# Reshaping an antibody against acetyl-CoA decarbonylase/synthase subunit epsilon

Our target was the epsilon subunit of the acetyl-CoA decarbonylase/synthase complex from TACK group archaea. The site combined a helix face, nearby strands and flanking loops.

The target sequence: MIMMAAVTPWQWGNVPGPRTANVLRPEVAGKMIKAAKRPLLIVGGALLEWRFNGRPLIDFALELGKRGIPIVATSNTLKAFLEKGFDKVLVMSLVDVVNRLQDPKWSLDGKGPYTHVIFLGISYQFESQVLSTLKNFAPHLITISLDRFYHPNASFSFNNLSEKEWGEALNEVLKTI

The starting antibody Fv: VH: QVQLQESGPGLVAPSQSLSITCTVSGFSLTSYGVNWVRQPPGKGLEWLGMISRSGKTYYNSALKSRLSISKDNSKSQVFLKMNSLHTDDTARYYCAREFDNFLKYWGQGTTLTVSS VL: DIVLTQSPASLSASVGETVTITCRASGNIKARVAWYQQKQGKSPQLLVYYAFLLLDGVPSRFSGSGSGTQYSLKINSLQPEDFGSYYCQHQRRGLSTFGGGTKLEIK

Folding the sequences together gives this model.
Amino acid sequence: MIMMAAVTPWQWGNVPGPRTANVLRPEVAGKMIKAAKRPLLIVGGALLEWRFNGRPLIDFALELGKRGIPIVATSNTLKAFLEKGFDKVLVMSLVDVVNRLQDPKWSLDGKGPYTHVIFLGISYQFESQVLSTLKNFAPHLITISLDRFYHPNASFSFNNLSEKEWGEALNEVLKTI
Amino acid sequence: QVQLQESGPGLVAPSQSLSITCTVSGFSLTSYGVNWVRQPPGKGLEWLGMISRSGKTYYNSALKSRLSISKDNSKSQVFLKMNSLHTDDTARYYCAREFDNFLKYWGQGTTLTVSS
Amino acid sequence: DIVLTQSPASLSASVGETVTITCRASGNIKARVAWYQQKQGKSPQLLVYYAFLLLDGVPSRFSGSGSGTQYSLKINSLQPEDFGSYYCQHQRRGLSTFGGGTKLEIK
Repeated sequence: MIMMAAVTPWQWGNVPGPRTANVLRPEVAGKMIKAAKRPLLIVGGALLEWRFNGRPLIDFALELGKRGIPIVATSNTLKAFLEKGFDKVLVMSLVDVVNRLQDPKWSLDGKGPYTHVIFLGISYQFESQVLSTLKNFAPHLITISLDRFYHPNASFSFNNLSEKEWGEALNEVLKTI
Repeated sequence: QVQLQESGPGLVAPSQSLSITCTVSGFSLTSYGVNWVRQPPGKGLEWLGMISRSGKTYYNSALKSRLSISKDNSKSQVFLKMNSLHTDDTARYYCAREFDNFLKYWGQGTTLTVSS
Repeated sequence: DIVLTQSPASLSASVGETVTITCRASGNIKARVAWYQQKQGKSPQLLVYYAFLLLDGVPSRFSGSGSGTQYSLKINSLQPEDFGSYYCQHQRRGLSTFGGGTKLEIK
């Protein structure tokens, strides 16, 4: 049985061993996204498969998009957005958008560089590689992982969460933004 | 209400040891870590160290050989000990509770004077 | 170890002015920065955490910004209660360090 002690997973004292990313409480993640001057949401193919609180993960991305956060749809996720009646997404491969983000002058809309790049629905290995690239070659960016597992290469990340805890975390983010 | 209160000896001779107690209320030491910070008269803040909720300790590398932080969860007390005091250790000593890794809740501080 | 260099060390300004205080780190600290205000004879008070987030109850005339190695605290339309000392702080993995401080004085 993998019953953990009754402690909150996002407090620093709950994080075992050496860590490089700041572990965020869900409320703080929401506040950070709300306060970001130039946020960008990048979504991957797991958006089509993963769920939170019994809901499709794409519903989370739609809520951010409806609040005006620009979305880069990678891994052929465009169709799923269109099927949900949402067409204000830009299609790029993950490699392409990560290469563009390394240029501190680049943006999709020409209105200045992004400040915060938010990741959701990307397999752990690909997201880890992307975050490592941005950590090393895009120091102007604050990266936020909202995926279920801890990403040490991000600026900010959740700790490892159970599916139930992750659903609760994402709901709290939606309430806060 | 989260509260922290420092108590210490006030005046200590050089080469002696300092022992300051931080008594906390409104939260459990098993839920939050506590930091120690000092401020010499007219100067800036200097972080000394912290003890995490699990009892793990971290210290300012410049002072590590002279510092010891411990706690008693059941008495809601955190202890700072510093050996081999110098007059340069004269300062106001604060304890503070973490809030998302930063220090929201501070005690009033207690003044230590190191003088013969 | 990360070293934080605050500038300026002291600053004179009038009520109603806008001021900016900077904190430069010796390495990339990825927004792991807080800002504190300390009024004469009082304990420090947290204003901004994670570089950008205002603590509840802090007036909106305060704002934090920055990335990488450079971070700033901006105070719009200074009020009489804003004069005092300001400190940046970096925290990582249980270890902390403070900047040297900035004394903000009435002109």

I'll prefix antibody residues with H: or L: for the heavy or light chain and leave target residues bare, numbering each chain sequentially. Initially, the light chain covered a hydrophobic patch around Val28, Met32, Ile142 and Phe156, while H:Asp100 paired with Arg25. All the structures and binding effects you'll meet were computed, not measured.

## Isoleucine in place of L:Phe52

Isoleucine in place of L:Phe52, in CDR-L2, brought a large predicted gain and was kept. Phenylalanine had rested against His116 and Ile142; isoleucine met Ala35 on the helix instead. The compact branched chain presumably fitted better, even though L:Asp56 lost its salt bridge to Lys31.

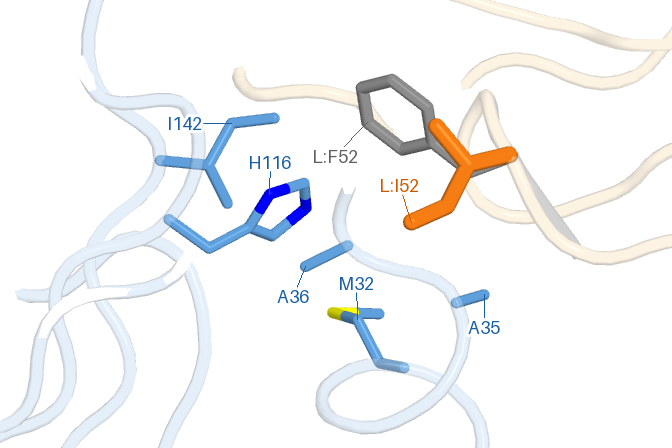
Isoleucine (orange) in place of L:Phe52 (gray), with target Ala35, His116 and Ile142 in blue. Dashes in these pictures mark polar contacts in a single prediction; the text counts only contacts that most of the models share.

## Phenylalanine in place of L:Gly94

Phenylalanine in place of L:Gly94, in CDR-L3, left the prediction essentially unchanged and was set aside. Glycine had grazed Trp12, and the added ring found no lasting partner.

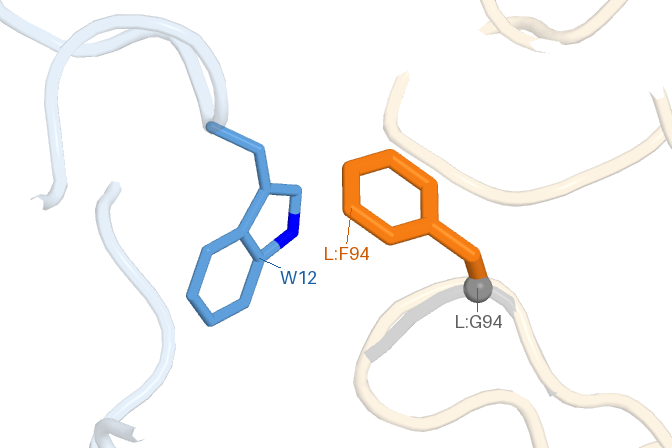
Phenylalanine in place of L:Gly94, with Trp12.

## Glutamate in place of L:Tyr49

A large predicted loss ruled out glutamate in place of L:Tyr49. This framework tyrosine had only brushed Lys31, glutamate made no stable contact, and H:Asn101 left Trp12. Those changes hardly explained so large an effect.

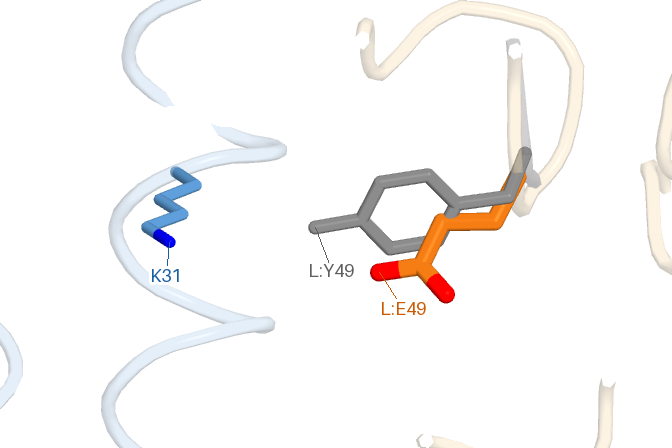
Glutamate in place of L:Tyr49, with Lys31.

## Glutamate in place of H:Arg53

Glutamate in place of H:Arg53, in CDR-H2, was predicted to be neutral and was dropped. Arginine had skimmed Gln11, Gly13 and Asn14. In a shifted pose, the glutamate and H:Glu98 formed salt bridges with Arg19, perhaps offset by lost packing at Trp12 and Pro18.

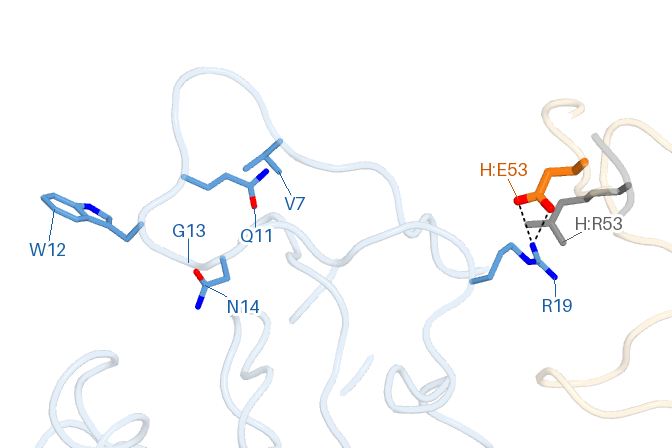
Glutamate in place of H:Arg53, with Gln11, Asn14 and Arg19.

## Tyrosine in place of H:Asp100

Tyrosine in place of H:Asp100, in CDR-H3, gave a predicted loss and was discarded. It lay against Arg25, Glu27 and Val28 and hydrogen-bonded to Glu27, but that apparently could not replace aspartate's salt bridge to Arg25.

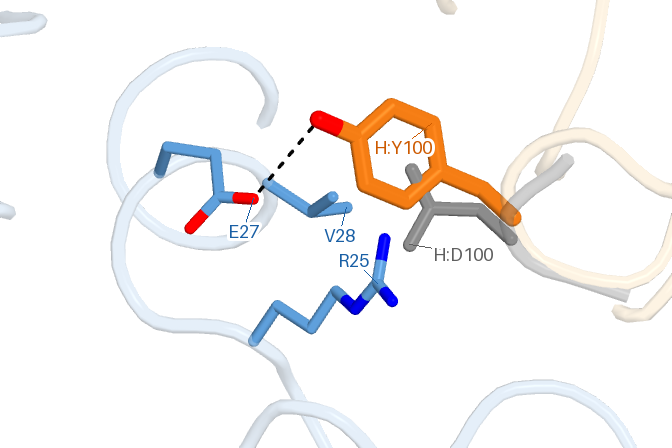
Tyrosine in place of H:Asp100, with Arg25, Glu27 and Val28.

## Methionine in place of L:Tyr50, glutamine in place of L:Leu53

Methionine in place of L:Tyr50 with glutamine in place of L:Leu53 produced a large predicted loss, and neither stayed. The original pair had covered Asn22, Leu24, Val28, Lys31, Met32 and Phe156. This variant could not be placed reliably, so weakened hydrophobic packing was only a guess, and neither substitution could be blamed alone.

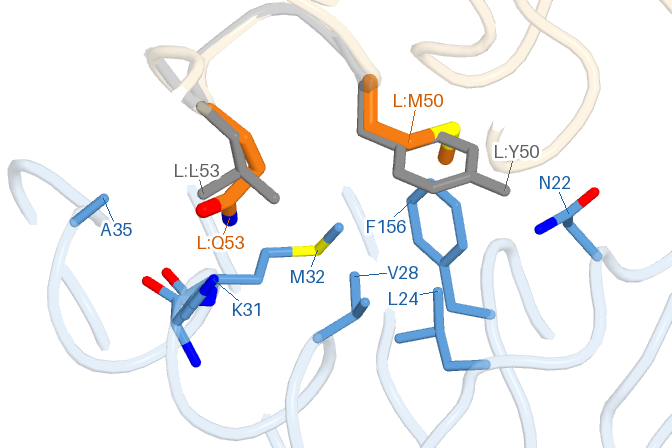
Methionine and glutamine in place of L:Tyr50 and L:Leu53, overlaid on the earlier pose, with Val28, Lys31, Met32 and Phe156.

## Asparagine in place of L:Arg32, tyrosine in place of L:Arg92

Asparagine in place of L:Arg32 with tyrosine in place of L:Arg92 yielded a predicted gain, and both joined the best design so far. In CDR-L1, L:Arg32 had hydrogen-bonded to the Thr20 backbone; asparagine bonded to Asn22 and touched Phe156. In CDR-L3, L:Arg92 had scarcely reached the target; tyrosine met Pro18 and hydrogen-bonded to Thr20's backbone and side chain.

The pose shifted, and L:Arg93 gained hydrogen bonds to Thr20, Ala21 and Tyr150. That network plausibly helped, but the credit belonged to the pair.

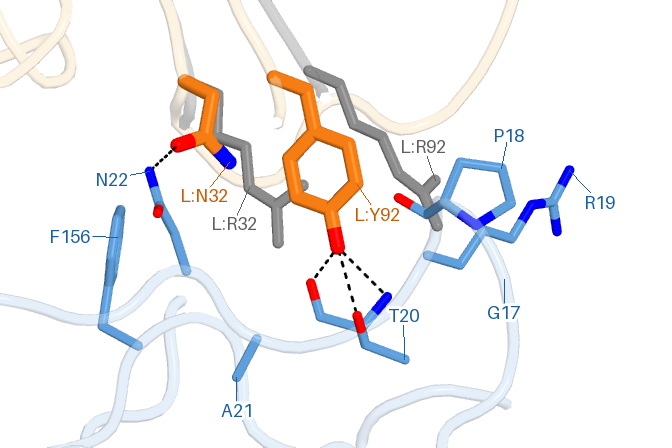
Asparagine and tyrosine in place of L:Arg32 and L:Arg92, with Pro18, Thr20, Asn22 and Phe156.

## Glutamate in place of H:Asp100, leucine in place of L:Tyr92

The prediction held level with glutamate in place of H:Asp100 and leucine in place of L:Tyr92, so neither was adopted. Glutamate preserved the Arg25 salt bridge. Leucine gave up the Thr20 hydrogen bonds and touched Asn22, while in the shifted pose L:Lys30 bonded to the Ala154 backbone, possibly compensating.

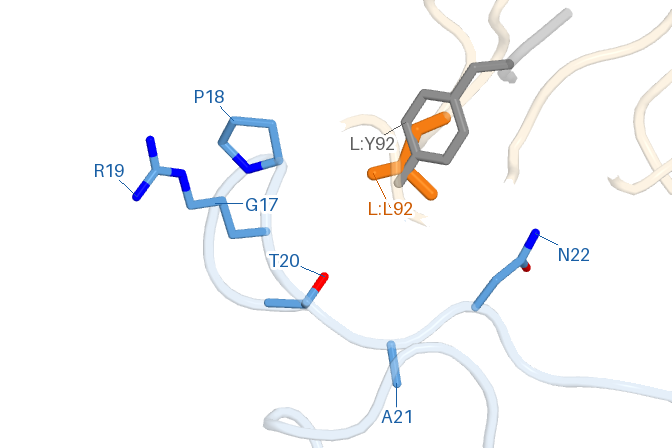
Leucine in place of L:Tyr92, with Pro18, Thr20 and Asn22.

## Alanine in place of L:Ile52

Alanine in place of L:Ile52 caused a large predicted loss, so isoleucine stayed. The Ala35 contact vanished and nothing replaced it. A lone methyl group was probably too short to reach the helix.

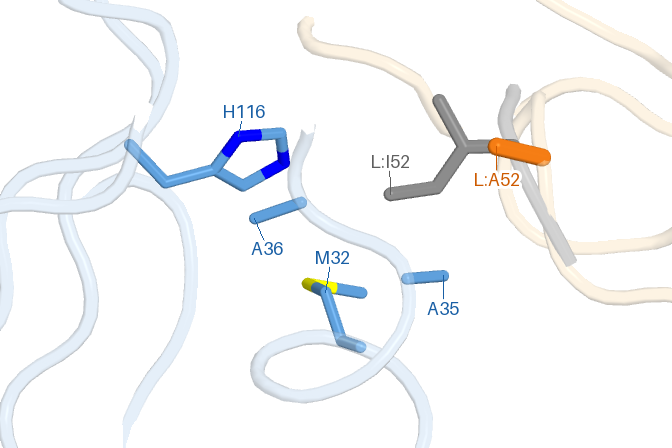
Alanine in place of L:Ile52, with Ala35 and His116.

## Tyrosine in place of L:Ile52

Tyrosine in place of L:Ile52 met with a large predicted loss and was rejected. It left Ala35 and only grazed His116, as the pose moved and contacts with Ile142, His140 and Tyr150 broke. Recall the starting phenylalanine: aromatic rings seemed too bulky here.

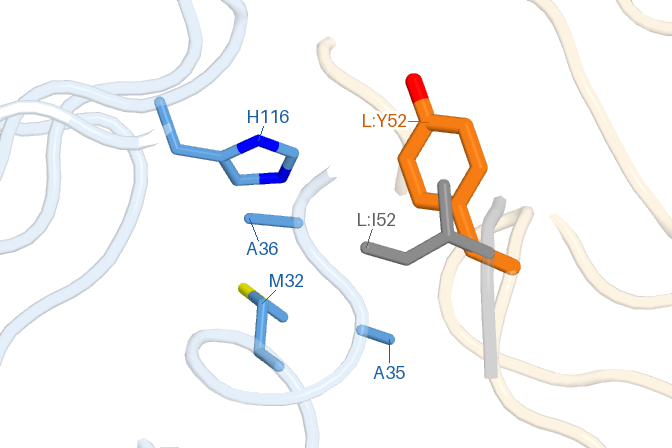
Tyrosine in place of L:Ile52, with Ala35 and His116.

## Threonine in place of L:Asn32

Threonine in place of L:Asn32 made little predicted difference and was not retained. Both small polar side chains hydrogen-bonded to Asn22. The pose shifted, adding contacts with Arg19, His116 and Pro139 but breaking L:Arg93's bonds to Ala21 and Tyr150, perhaps an even trade.

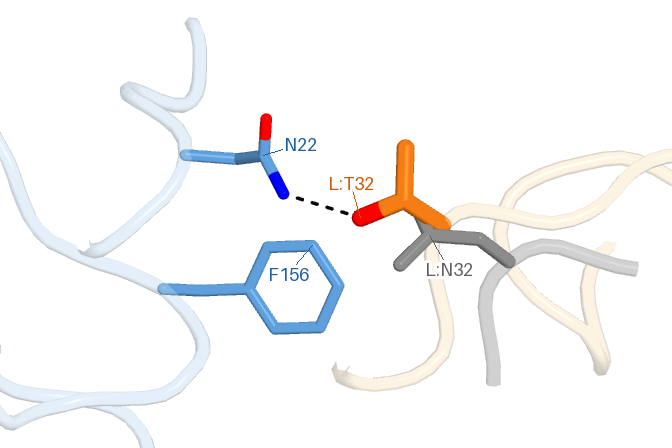
Threonine in place of L:Asn32, with Asn22 and Phe156.

## Phenylalanine in place of L:Tyr92

With phenylalanine in place of L:Tyr92, the prediction stood still, and tyrosine remained. The Thr20 hydrogen bonds disappeared, but the ring lay along Pro18, Thr20, Ala21 and Asn22, suggesting that packing could stand in for them.

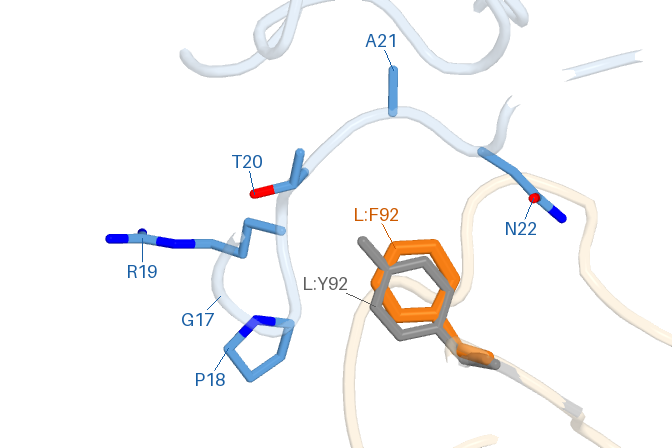
Phenylalanine in place of L:Tyr92, with Pro18, Thr20, Ala21 and Asn22.

## Methionine in place of L:Lys30

Methionine in place of L:Lys30, in CDR-L1, delivered a predicted gain and was carried forward. It kept lysine's contact with Ser155 and added Arg19. That arginine also gained hydrogen bonds with L:His90 and the L:Asn28 backbone, and L:Tyr92 left Pro18 to lean against it. Removing a positive charge may have let Arg19 settle among these loops.

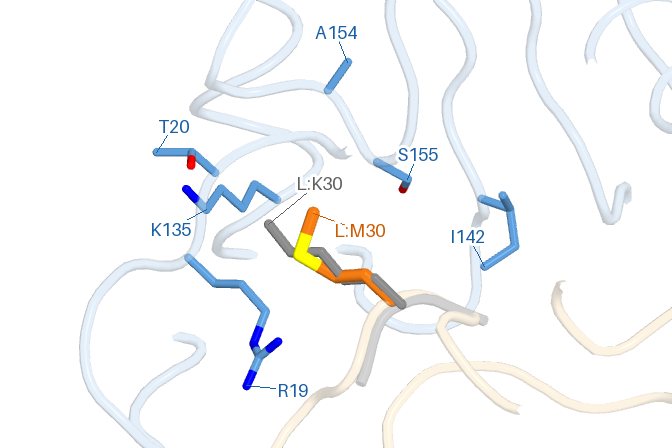
Methionine in place of L:Lys30, with Arg19 and Ser155.

## Glutamate in place of H:Asp100, threonine in place of L:Ile52

A predicted loss followed glutamate in place of H:Asp100 with threonine in place of L:Ile52, so the best design so far stood. Glutamate maintained the Arg25 salt bridge, whereas threonine lost Ala35 and merely skimmed His116 and Ile142. I would suspect the smaller, polar threonine, though it was never tested alone.

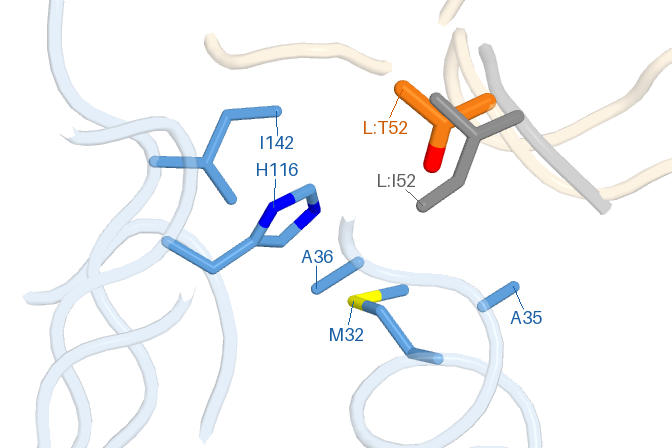
Threonine in place of L:Ile52, with Ala35, His116 and Ile142.

## Leucine in place of L:Val33

Leucine in place of L:Val33 offered neither a predicted gain nor a loss and was left out. Neither side chain engaged the target consistently from this CDR-L1 position.

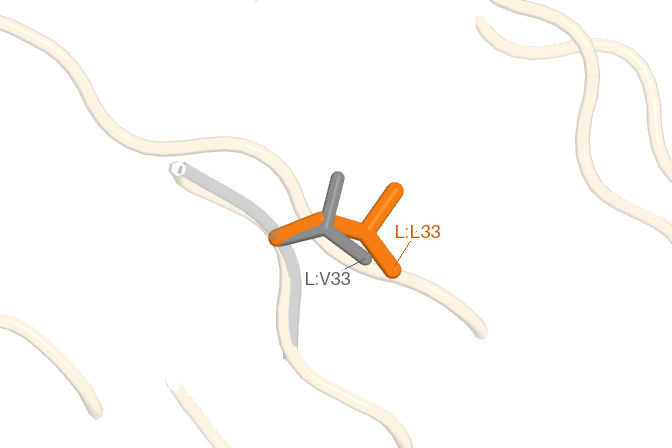
Leucine in place of L:Val33, with no target residue near enough to draw.

## Tryptophan in place of L:Tyr50

Tryptophan in place of L:Tyr50 came out about even in the prediction and was passed over. It kept Met32 and Phe156 but exchanged Leu24 and Val28 for Asn22, while L:Arg93 lost its bonds to Ala21 and Tyr150. Either ring seemed able to serve this patch.

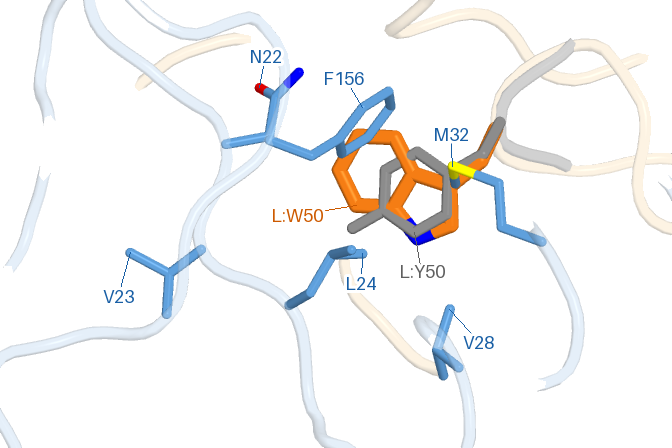
Tryptophan in place of L:Tyr50, with Asn22, Leu24, Val28, Met32 and Phe156.

## What the predictions favored

The overall best design carried L:Met30, L:Asn32, L:Ile52 and L:Tyr92. It showed a large predicted gain over the start, with a confidently modelled interface.

Its sequence: VH: QVQLQESGPGLVAPSQSLSITCTVSGFSLTSYGVNWVRQPPGKGLEWLGMISRSGKTYYNSALKSRLSISKDNSKSQVFLKMNSLHTDDTARYYCAREFDNFLKYWGQGTTLTVSS VL: DIVLTQSPASLSASVGETVTITCRASGNIMANVAWYQQKQGKSPQLLVYYAILLLDGVPSRFSGSGSGTQYSLKINSLQPEDFGSYYCQHQYRGLSTFGGGTKLEIK

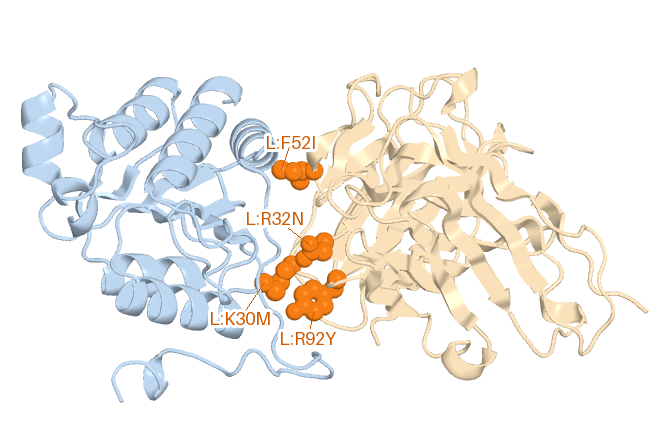
The final complex, with the target pale blue, the binder pale orange and the substituted side chains as orange spheres.

So what did this target want? The predictions favored a mostly light-chain interface. On the hydrophobic patch, that meant an aromatic ring at L:50, with L:Leu53 nearby, and a medium-sized, branched nonpolar side chain at L:52. Along the loop from Arg19 to Asn22, it meant uncharged methionine at L:30, a small hydrogen-bonding residue at L:32 and a sizeable neutral one at L:92, with L:Arg93 supplying hydrogen bonds. From the heavy chain, it meant an acid at H:100 facing Arg25.

The predictions argued against tiny or aromatic side chains at L:52, and probably polar ones, against glutamate at L:49, against methionine at L:50 combined with glutamine at L:53, and against trading the Arg25 salt bridge for extra packing.